Side-chain replacements in a nanobody against a putative Golgi-associated plant pathogenesis-related protein 1

The target is putative Golgi-associated plant pathogenesis-related protein 1 from Aspidochirotida.

Target sequence: MKRPSITTEGHEFQDKCLEAHNKLRGEHHAKKLQWNTELAESAKDWAKRVADKGYIQHSDSTRFGENIMMTEEDEDFSGEEAVQKWAREEALYDYTNPKWQKGTSHFTQIIWQSTTEVGIAKVHLESSNKYVIVVHYKPSGNSNKPGDYGKNVHSSSEINGNDTGTGFSNLDG

Starting nanobody (numbered sequentially, not by an antibody scheme): DVQLQESGGGLVQAGGSLRLSCAASGSISSFEAVGWWRQAPGKEREFVARIYSDGSITLADSVKGRFTISIDSAENTLALQMNRLKPEDTAVYYCFALSDFAYWGQGTQVTVSS

The predicted pose of the binder on its target:
Amino acid sequence: MKRPSITTEGHEFQDKCLEAHNKLRGEHHAKKLQWNTELAESAKDWAKRVADKGYIQHSDSTRFGENIMMTEEDEDFSGEEAVQKWAREEALYDYTNPKWQKGTSHFTQIIWQSTTEVGIAKVHLESSNKYVIVVHYKPSGNSNKPGDYGKNVHSSSEINGNDTGTGFSNLDG
Amino acid sequence: DVQLQESGGGLVQAGGSLRLSCAASGSISSFEAVGWWRQAPGKEREFVARIYSDGSITLADSVKGRFTISIDSAENTLALQMNRLKPEDTAVYYCFALSDFAYWGQGTQVTVSS
């Protein structure tokens, strides 16, 4: 009986994913996240657990925020693509009604203003050629206490004044 | 490579109705969510209505009871039925579709005169 092989992806993924986080955060008026090795190790440990389980499950920790992605068979994402996938959730977020909104939690965590640190991991489940990406954030975002979304989730560059009807920008363009 | 095209905008008296349509180049039922946003001059863009792939519908509080969102699978279109229109509904209305990317139409103007 052969054991499933789960391997950790290297620094290139982590570097690109961090850069993409910080690019998006800059566009949304949030300070850059700092790398935290402890968070990266916790993200790696959980990514291995999710890969072994074969389905997405959030960790039980209340100490940090968590974004998770599991790819389909034979599907892969770069660090930039993972962030872009999560960032598209902005299309579902109504800034005039700041609160938790269905299908937006990955996006709002990435740009959550009071979050300052991040750790990123990607693991490969070789038996099915799937990948699990886990990002841990500290302090955690997505607090639905009154006012917290309004303080922490800001729109990107606005279409004020000289709106030509060009519509909304997207991150992959 | 999805393209979206809105139609049905125009000028209408307060209390009147309009029906907007959005045609999509890809199968509209394949998106995670489809819906409508609007933007009035000098204001932030505002969510109006959306349908998720599981069939659930969300409407902005400002339009509940007046607007209805639907998909016509046979015509491959998204529709927004707008009833009891108010001057505050005056805006450019944009269709959106969410999949691997968020796709937006060019918008259609709705003007509600008092």
């Amino acid at each position: 009986m052969k054991r499933p092989s789960i391997t950790t992806e290297g620094h290139e993924f982590q570097d690109k994913c961090l850069e993409a986080h910080n690019k998006l955060r800059g566009e949304h008026h949030a300070k850059k996240l700092q790398w935290n090795t402890e968070l990266a190790e916790s993200a790696k440990d959980w990514a291995k657990r999710v890969a072994d389980k074969g389905y997405i499950q959030h960790s039980d920790s209340t100490r940090f925020g968590e974004n998770i992605m599991m790819t389909e068979e034979d599907e892969d994402f770069s660090g930039e693509e993972a962030v872009q996938k999560w960032a598209r959730e902005e299309a579902l977020y109504d800034y005039t009604n700041p609160k938790w909104q269905k299908g937006t939690s990955h996006f709002t965590q990435i740009i959550w203003q009071s979050t300052t640190e991040v750790g990123i991991a990607k693991v490969h489940l070789e038996s099915s050629n799937k990948y699990v990406i886990v990002v841990h954030y500290k302090p955690s975002g997505n607090s639905n206490k009154p006012g917290d979304y309004g303080k922490n989730v800001h729109s990107s560059s606005e279409i004020n004044g000289n709106d030509t009807g060009t519509g909304f920008s997207n991150l992959d363009g | 490579d999805v393209q979206l095209q809105e139609s049905g905008g125009g000028l209408v008296q307060a209390g009147g109705s309009l029906r907007l349509s959005c045609a999509a180049s890809g199968s509209i039922s394949s998106f995670e969510a489809v819906g409508w946003w609007r933007q009035a001059p000098g204001k932030e863009r505002e969510f109006v209505a959306r349908i998720y792939s599981d069939g659930s519908i969300t409407l902005a509080d400002s339009v509940k009871g007046r607007f209805t969102i639907s998909i016509d699978s046979a015509e491959n279109t998204l529709a927004l039925q707008m009833n009891r229109l108010k001057p505050e509904d005056t805006a450019v209305y944009y269709c959106f579709a969410l999949s691997d990317f968020a796709y937006w139409g060019q918008g259609t103007q709705v003007t509600v005169s008092s």

Every structure here is computed, and every effect comes from comparing predicted interfaces rather than from measurement.

1. The first replacement is alanine 33 to methionine in the binder's CDR1, and predicted binding is greatly weakened relative to the starting design. Ala33 only grazes target Leu92, and with methionine there the nanobody cannot be placed reliably. A light contact does not necessarily mean spare room, and the longer side chain probably crowds this spot. The starting design remains the incumbent.

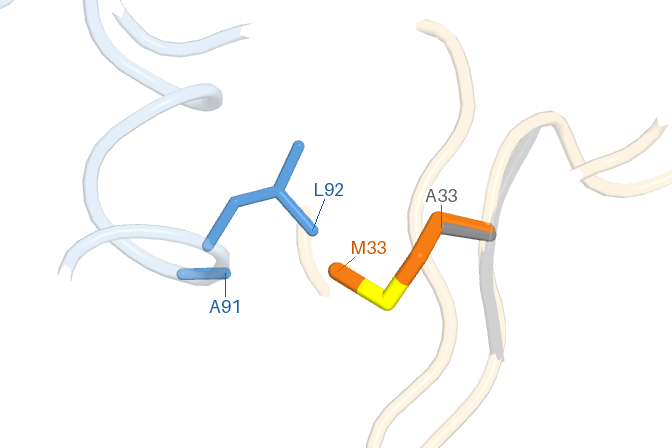
Alanine 33 to methionine, laid onto the earlier pose near target Ala91 and Leu92, with the old side chain gray, the new one orange and target residues blue. Here and below, any dashes link polar atoms that lie close in one sampled model; the text goes by what most predictions agree on, which may be fewer bonds.

2. With leucine 98 to threonine and alanine 102 to leucine installed in CDR3, the nanobody is predicted to be a far inferior binder. In the incumbent, Leu98 rests against target Arg88 and Leu92, while Ala102 just brushes target Arg88, Ala91 and Asn170. The variant has no dependable binding mode. Losing leucine's hydrophobic surface is a plausible cause, but this round cannot separate the two replacements, and neither is kept.

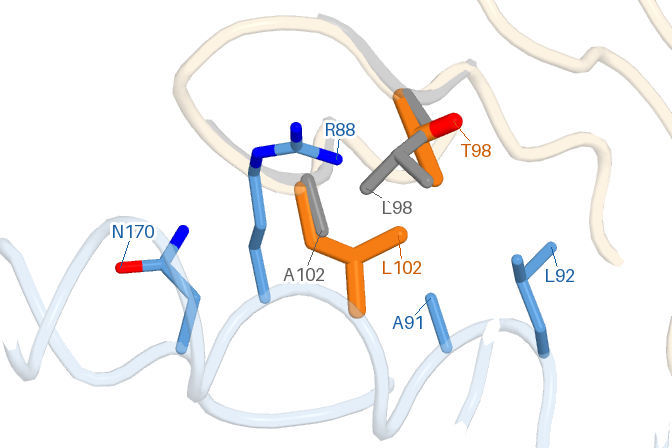
Leucine 98 to threonine and alanine 102 to leucine, overlaid on the earlier pose with target Arg88, Ala91, Leu92 and Asn170.

3. For this binder, aspartate 54 to threonine in CDR2 is expected to hinder binding severely. Asp54 forms a salt bridge with Lys102, in a loop of the target. Threonine can hydrogen bond but has no charge to offer the lysine, which may be why the modelled complex becomes uncertain. Asp54 stays.

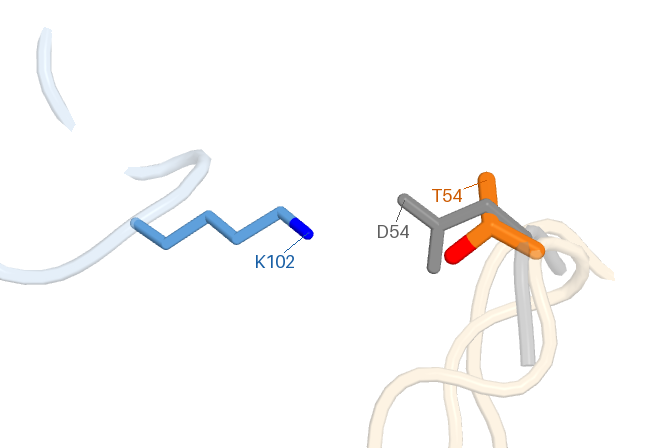
Aspartate 54 to threonine, superimposed on the earlier pose beside target Lys102.

4. After alanine 33 to tyrosine, computed binding of the target deteriorates sharply. A large aromatic ring replaces the methyl group that skims target Leu92, and no convincing complex emerges. Methionine and tyrosine differ in shape and polarity yet fare alike, so size is the likely problem. The binder keeps Ala33.

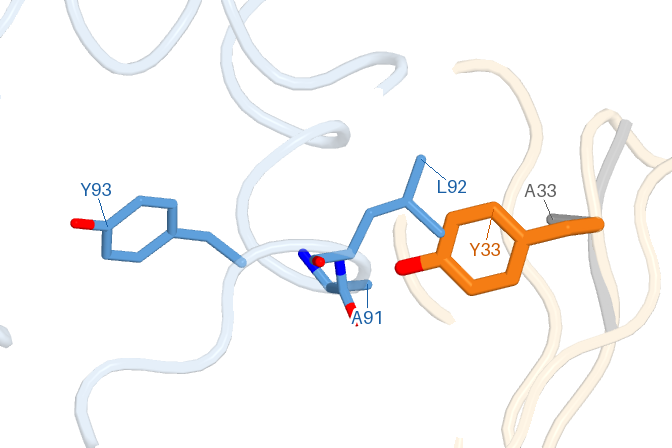
Alanine 33 to tyrosine, laid onto the earlier pose with target Ala91, Leu92 and Tyr93.

5. For aspartate 54 to histidine, the prediction is much weaker binding than the incumbent's. Histidine is mostly uncharged at neutral pH and cannot reproduce the salt bridge to target Lys102, and the nanobody's position is again unresolved. Taken with threonine, this suggests that position 54 needs a negative charge and that polarity alone falls short. The replacement is dropped.

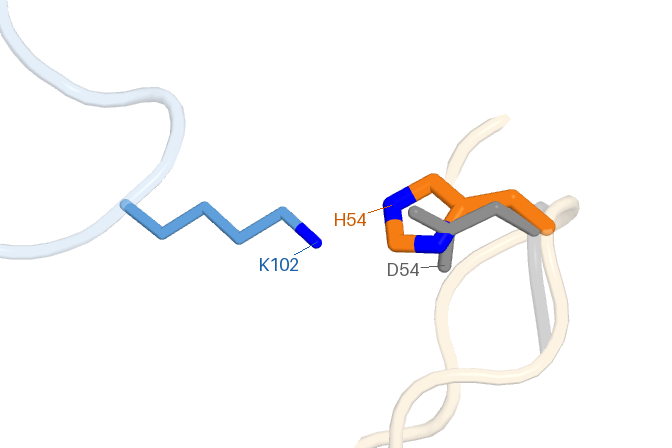
Aspartate 54 to histidine, overlaid on the earlier pose next to target Lys102.

6. With tyrosine 52 to glutamate in CDR2, the nanobody is modelled as an inferior binder. Tyr52 lies against target Lys102 and hydrogen bonds to its backbone. An acid near a lysine sounds attractive, but the variant yields no trustworthy arrangement in which to look for a salt bridge. Much of a lysine side chain is hydrocarbon, and glutamate probably covers it less well than a ring does. The incumbent stands.

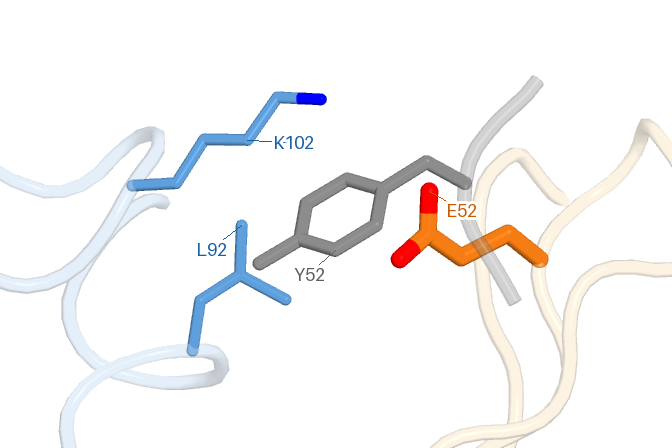
Tyrosine 52 to glutamate, with target Leu92 and Lys102.

7. Alanine 102 to glutamate in the binder's CDR3 is predicted to be roughly binding-neutral. Glu102 packs against target Ala91, which alanine scarcely reaches, and the nanobody shifts on the target. Binder Phe47 gains a backbone hydrogen bond to target Asp94, and binder Leu98 trades target Arg88 for Ala91. Meanwhile, binder Trp37 loses its hydrogen bond to the target's Ala91 backbone and its contact with Tyr93. Gains and losses appear to cancel, and the replacement is not carried forward.

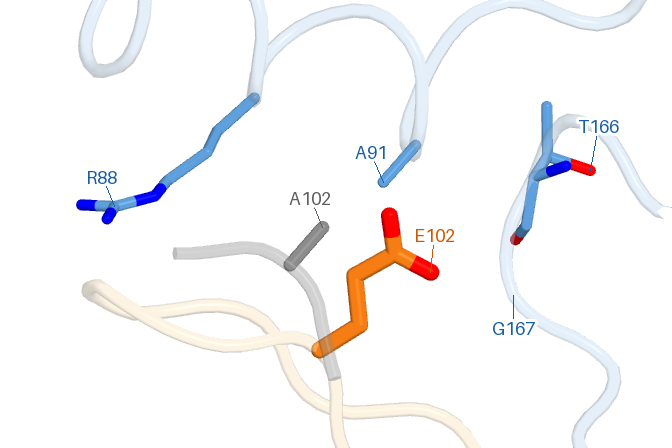
Alanine 102 to glutamate, with target Arg88, Ala91, Thr166 and Gly167.

8. After leucine 98 to glutamate together with alanine 102 to histidine, modelled binding deteriorates badly. The pair puts a charge where Leu98 meets target Arg88 and Leu92, and a ring where alanine makes only glancing contacts. The resulting complex is too uncertain to read. Either replacement could be responsible on this evidence, and both are discarded.

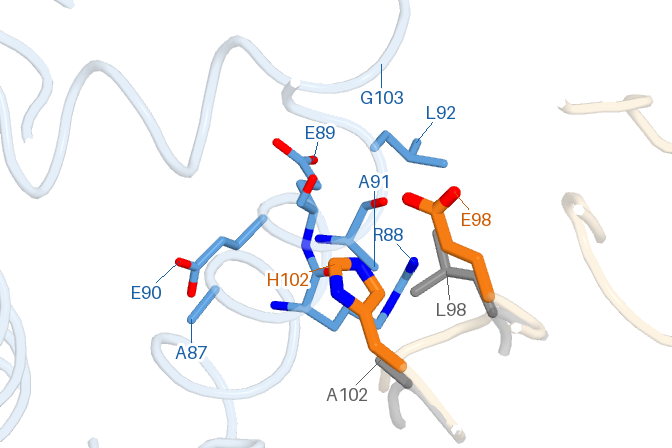
Leucine 98 to glutamate and alanine 102 to histidine, laid onto the earlier pose with target Ala87 through Leu92 and Gly103.

9. The replacement is alanine 102 to lysine, and the computed result is binding far weaker than the incumbent's, with no well-defined placement on the target. Binder Ala102 sits close to target Arg88, so repulsion between positive charges is a reasonable inference. Glutamate is tolerated at the same position, which argues against added bulk as the whole explanation. Alanine is retained.

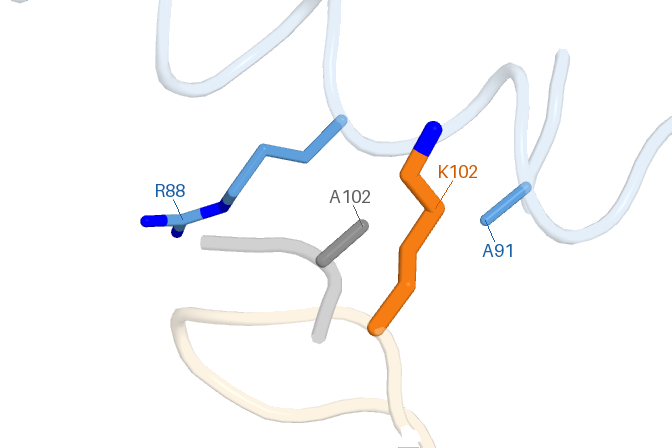
Alanine 102 to lysine, beside target Arg88 and Ala91.

10. With serine 56 to asparagine installed in CDR2, the design is expected to be a poorer binder. Ser56 hydrogen bonds to target Lys102, whereas the variant's contacts cannot be assigned with confidence. Asparagine could in principle make such a bond too, so the contacts do not really explain the drop. Its amide may sit awkwardly while adding no charge to compensate. The incumbent is unchanged.

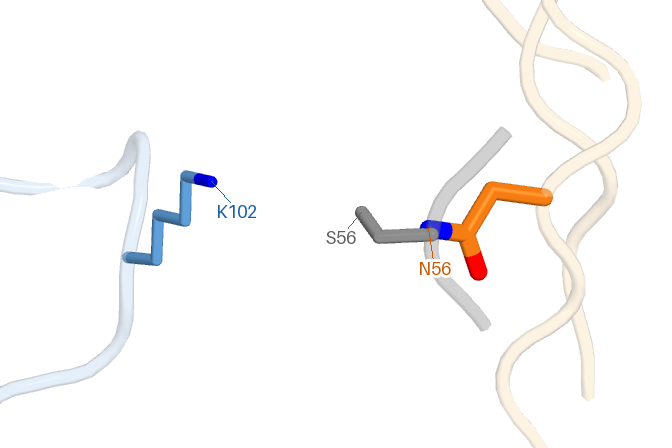
Serine 56 to asparagine, beside target Lys102.

11. For this binder, leucine 98 to alanine strongly hinders predicted binding. Leu98 spans target Arg88 and Leu92, one turn apart on a helix, and the trimmed variant finds no reliable docking position. A methyl group is presumably too short to cover that surface and leaves a gap. Leu98 stays.

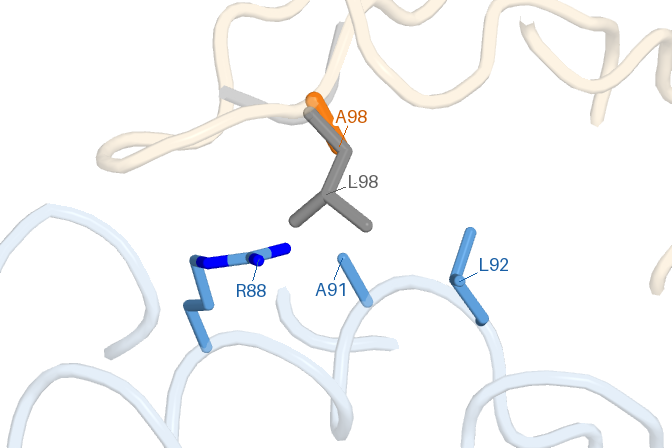
Leucine 98 to alanine, with target Arg88, Ala91 and Leu92.

12. After leucine 98 to glutamate on its own, computed binding deteriorates steeply. The complex is once more ill defined, so this replacement is enough to do heavy damage without the histidine of round 8. Although target Arg88 is nearby, any attraction to it apparently cannot pay for putting a carboxylate against the nonpolar target Leu92. The binder keeps its leucine.

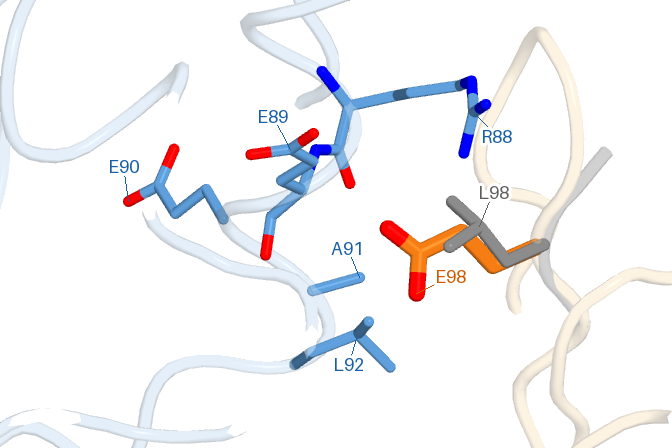
Leucine 98 to glutamate, superimposed on the earlier pose with target Arg88 through Leu92.

13. For phenylalanine 96 to tryptophan in CDR3, the prediction is greatly weakened binding relative to the incumbent. Phe96 sits against target Ala91 and Leu92, and the tryptophan variant has no credible fit. Both residues are aromatic, so the likely trouble is that the larger indole overfills a space suited to a single ring. Phe96 is retained.

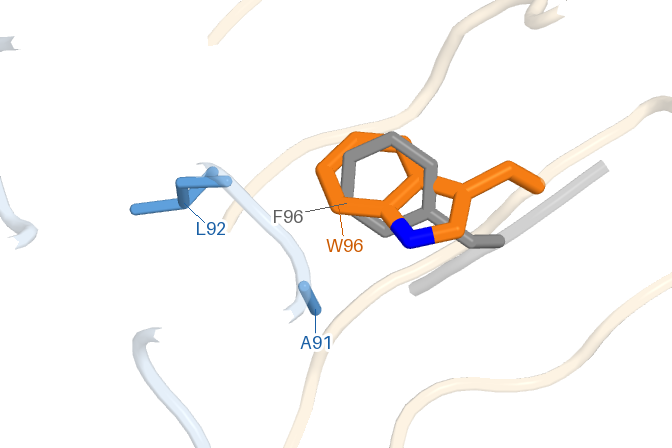
Phenylalanine 96 to tryptophan, with target Ala91 and Leu92.

14. With phenylalanine 101 to tyrosine in CDR3, the nanobody is predicted to be an inferior binder. Phe101 leans on Asp172, near the end of the target chain. An added hydroxyl might have hydrogen bonded to that aspartate, but the binding geometry becomes uncertain instead. The contacts offer no clear reason, and the replacement is set aside.

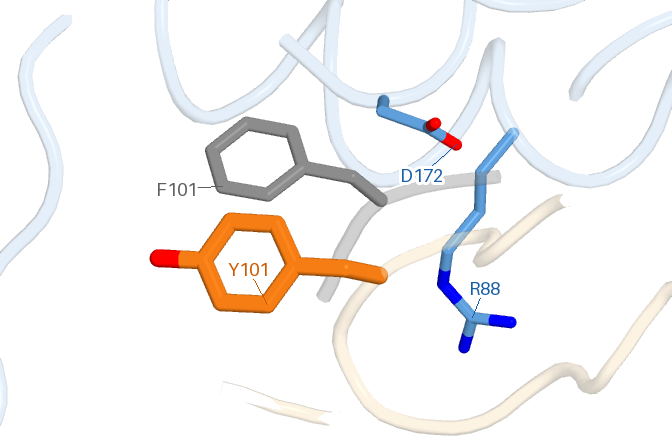
Phenylalanine 101 to tyrosine, with target Arg88 and Asp172.

15. For this binder, serine 53 to glycine combined with serine 56 to aspartate helps modelled binding. At position 56, the hydrogen bond to target Lys102 becomes a salt bridge, giving that lysine a second acidic partner alongside binder Asp54. Binder Trp37 also picks up contact with target Tyr95. Position 53 has no consistent target contact before or after. The new charge pair is the tempting explanation, but glycine could alter how CDR2 bends, so the credit belongs to the two together. Both enter the new incumbent.

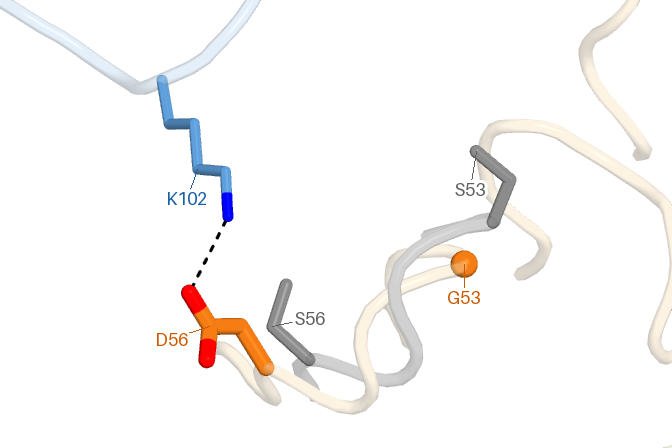
Serine 53 to glycine and serine 56 to aspartate, with target Lys102.

16. After aspartate 100 to asparagine in CDR3, predicted binding of the target improves. Asp100 only skims target Lys85 and Arg88, whereas Asn100 hydrogen bonds to target Glu75 and Lys85. An amide both donates and accepts hydrogen bonds, which probably suits this mixed-charge patch better than an acid that Glu75 would repel. Elsewhere, binder Glu44 and Ala102 gain packing against target Ser157 and Arg88 respectively, while binder Arg45 loses contact with target Ile159. This design becomes the incumbent.

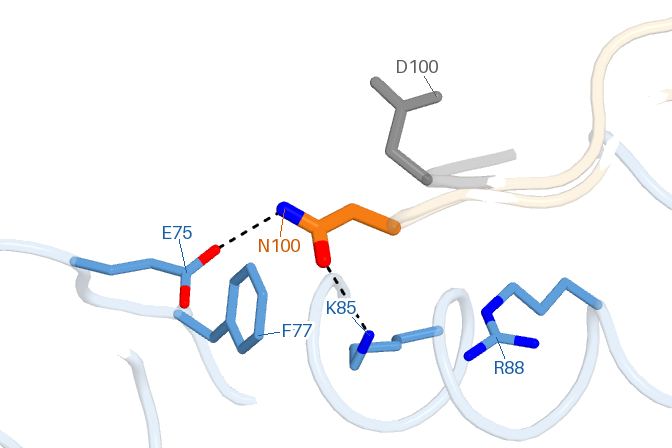
Aspartate 100 to asparagine, with target Glu75, Phe77, Lys85 and Arg88.

17. The replacement is tyrosine 52 to leucine, and computed binding is improved relative to the incumbent. Leucine keeps the packing that Tyr52 now makes against target Leu92 and Lys102, but gives up the hydrogen bond to the lysine's backbone. Binder Arg50 also loses its bond to the target's Leu92 backbone. In return, binder Glu32 gains a salt bridge with target Lys85, and binder Phe47 and Leu98 reach target Leu92 and Ala91 respectively. Read alongside round 6, this suggests that nonpolar fit matters more here than the hydrogen bond. Leu52 is carried forward.

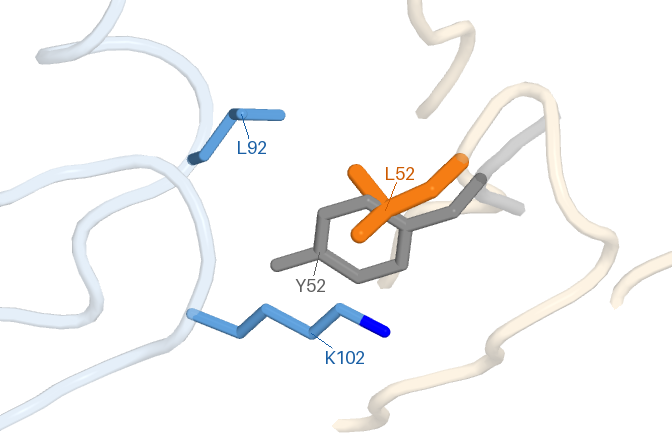
Tyrosine 52 to leucine, with target Leu92 and Lys102.

18. With alanine 102 to leucine installed alone, the nanobody is expected to be a roughly equivalent binder. In the current incumbent, Ala102 lightly touches target Arg88 and Leu171, whereas leucine packs against Arg88 and Ala91. The backbone hydrogen bond to target Arg88 passes from binder Ser99 to Asn100, binder Glu32 loses its salt bridge to that arginine, and binder Leu98 loses target Ala91. The added packing seems to be offset, and the incumbent stays. This tolerance points toward threonine 98 as the problem in round 2, although the background has since changed.

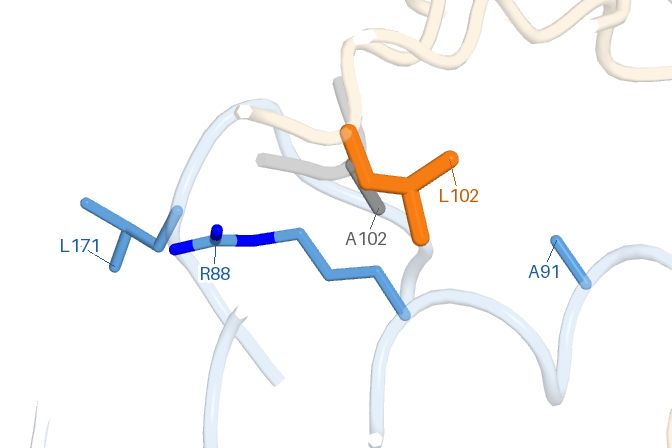
Alanine 102 to leucine, with target Arg88, Ala91 and Leu171.

The best design overall is that of round 17, which carries tyrosine 52 to leucine, serine 53 to glycine, serine 56 to aspartate and aspartate 100 to asparagine. It is predicted to bind far better than the starting nanobody, and its interface is modelled with confidence.

Final sequence: DVQLQESGGGLVQAGGSLRLSCAASGSISSFEAVGWWRQAPGKEREFVARILGDGDITLADSVKGRFTISIDSAENTLALQMNRLKPEDTAVYYCFALSNFAYWGQGTQVTVSS

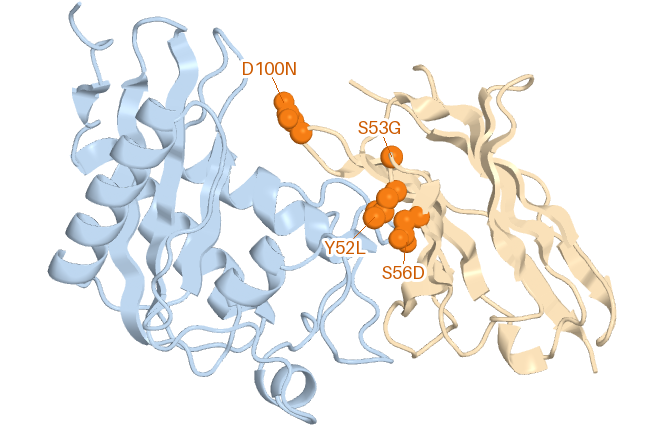
The whole final complex, with the target pale blue, the binder pale orange and the side chains that differ from the start as orange spheres.

What the predictions favor against this target is, first, a close nonpolar fit around its helical Ala91 and Leu92. On the binder, that means a small Ala33, a single aromatic ring at Phe96 and an aliphatic Leu98. The binder's framework extends the surface: Trp37 and Trp104 meet target Ala91 and Phe168, Phe47 meets target Leu92 and Asp94, and Arg45 and Tyr94 also lie against target Phe168. No round varies these framework residues, so their value is inferred from contacts alone.

Around that core, the predictions favor matching the target's charged residues. Target Lys102 is best served by acids at binder positions 54 and 56, the latter tested only together with Gly53, while binder Leu52 packs against both it and target Leu92. The target's Glu75 and Lys85 prefer a neutral amide to an acid at binder position 100. Binder Glu32, also never varied, pairs with target Lys85 and Arg88.

The replacements to avoid, by these predictions, are those that enlarge binder positions 33 or 96, shorten or charge Leu98, or remove the charge from Asp54. Glutamate at 52, asparagine at 56 and tyrosine at 101 carry smaller but clear predicted costs. Binder position 102 accepts glutamate or leucine without evident gain but fares very poorly with lysine, so alanine is sufficient there.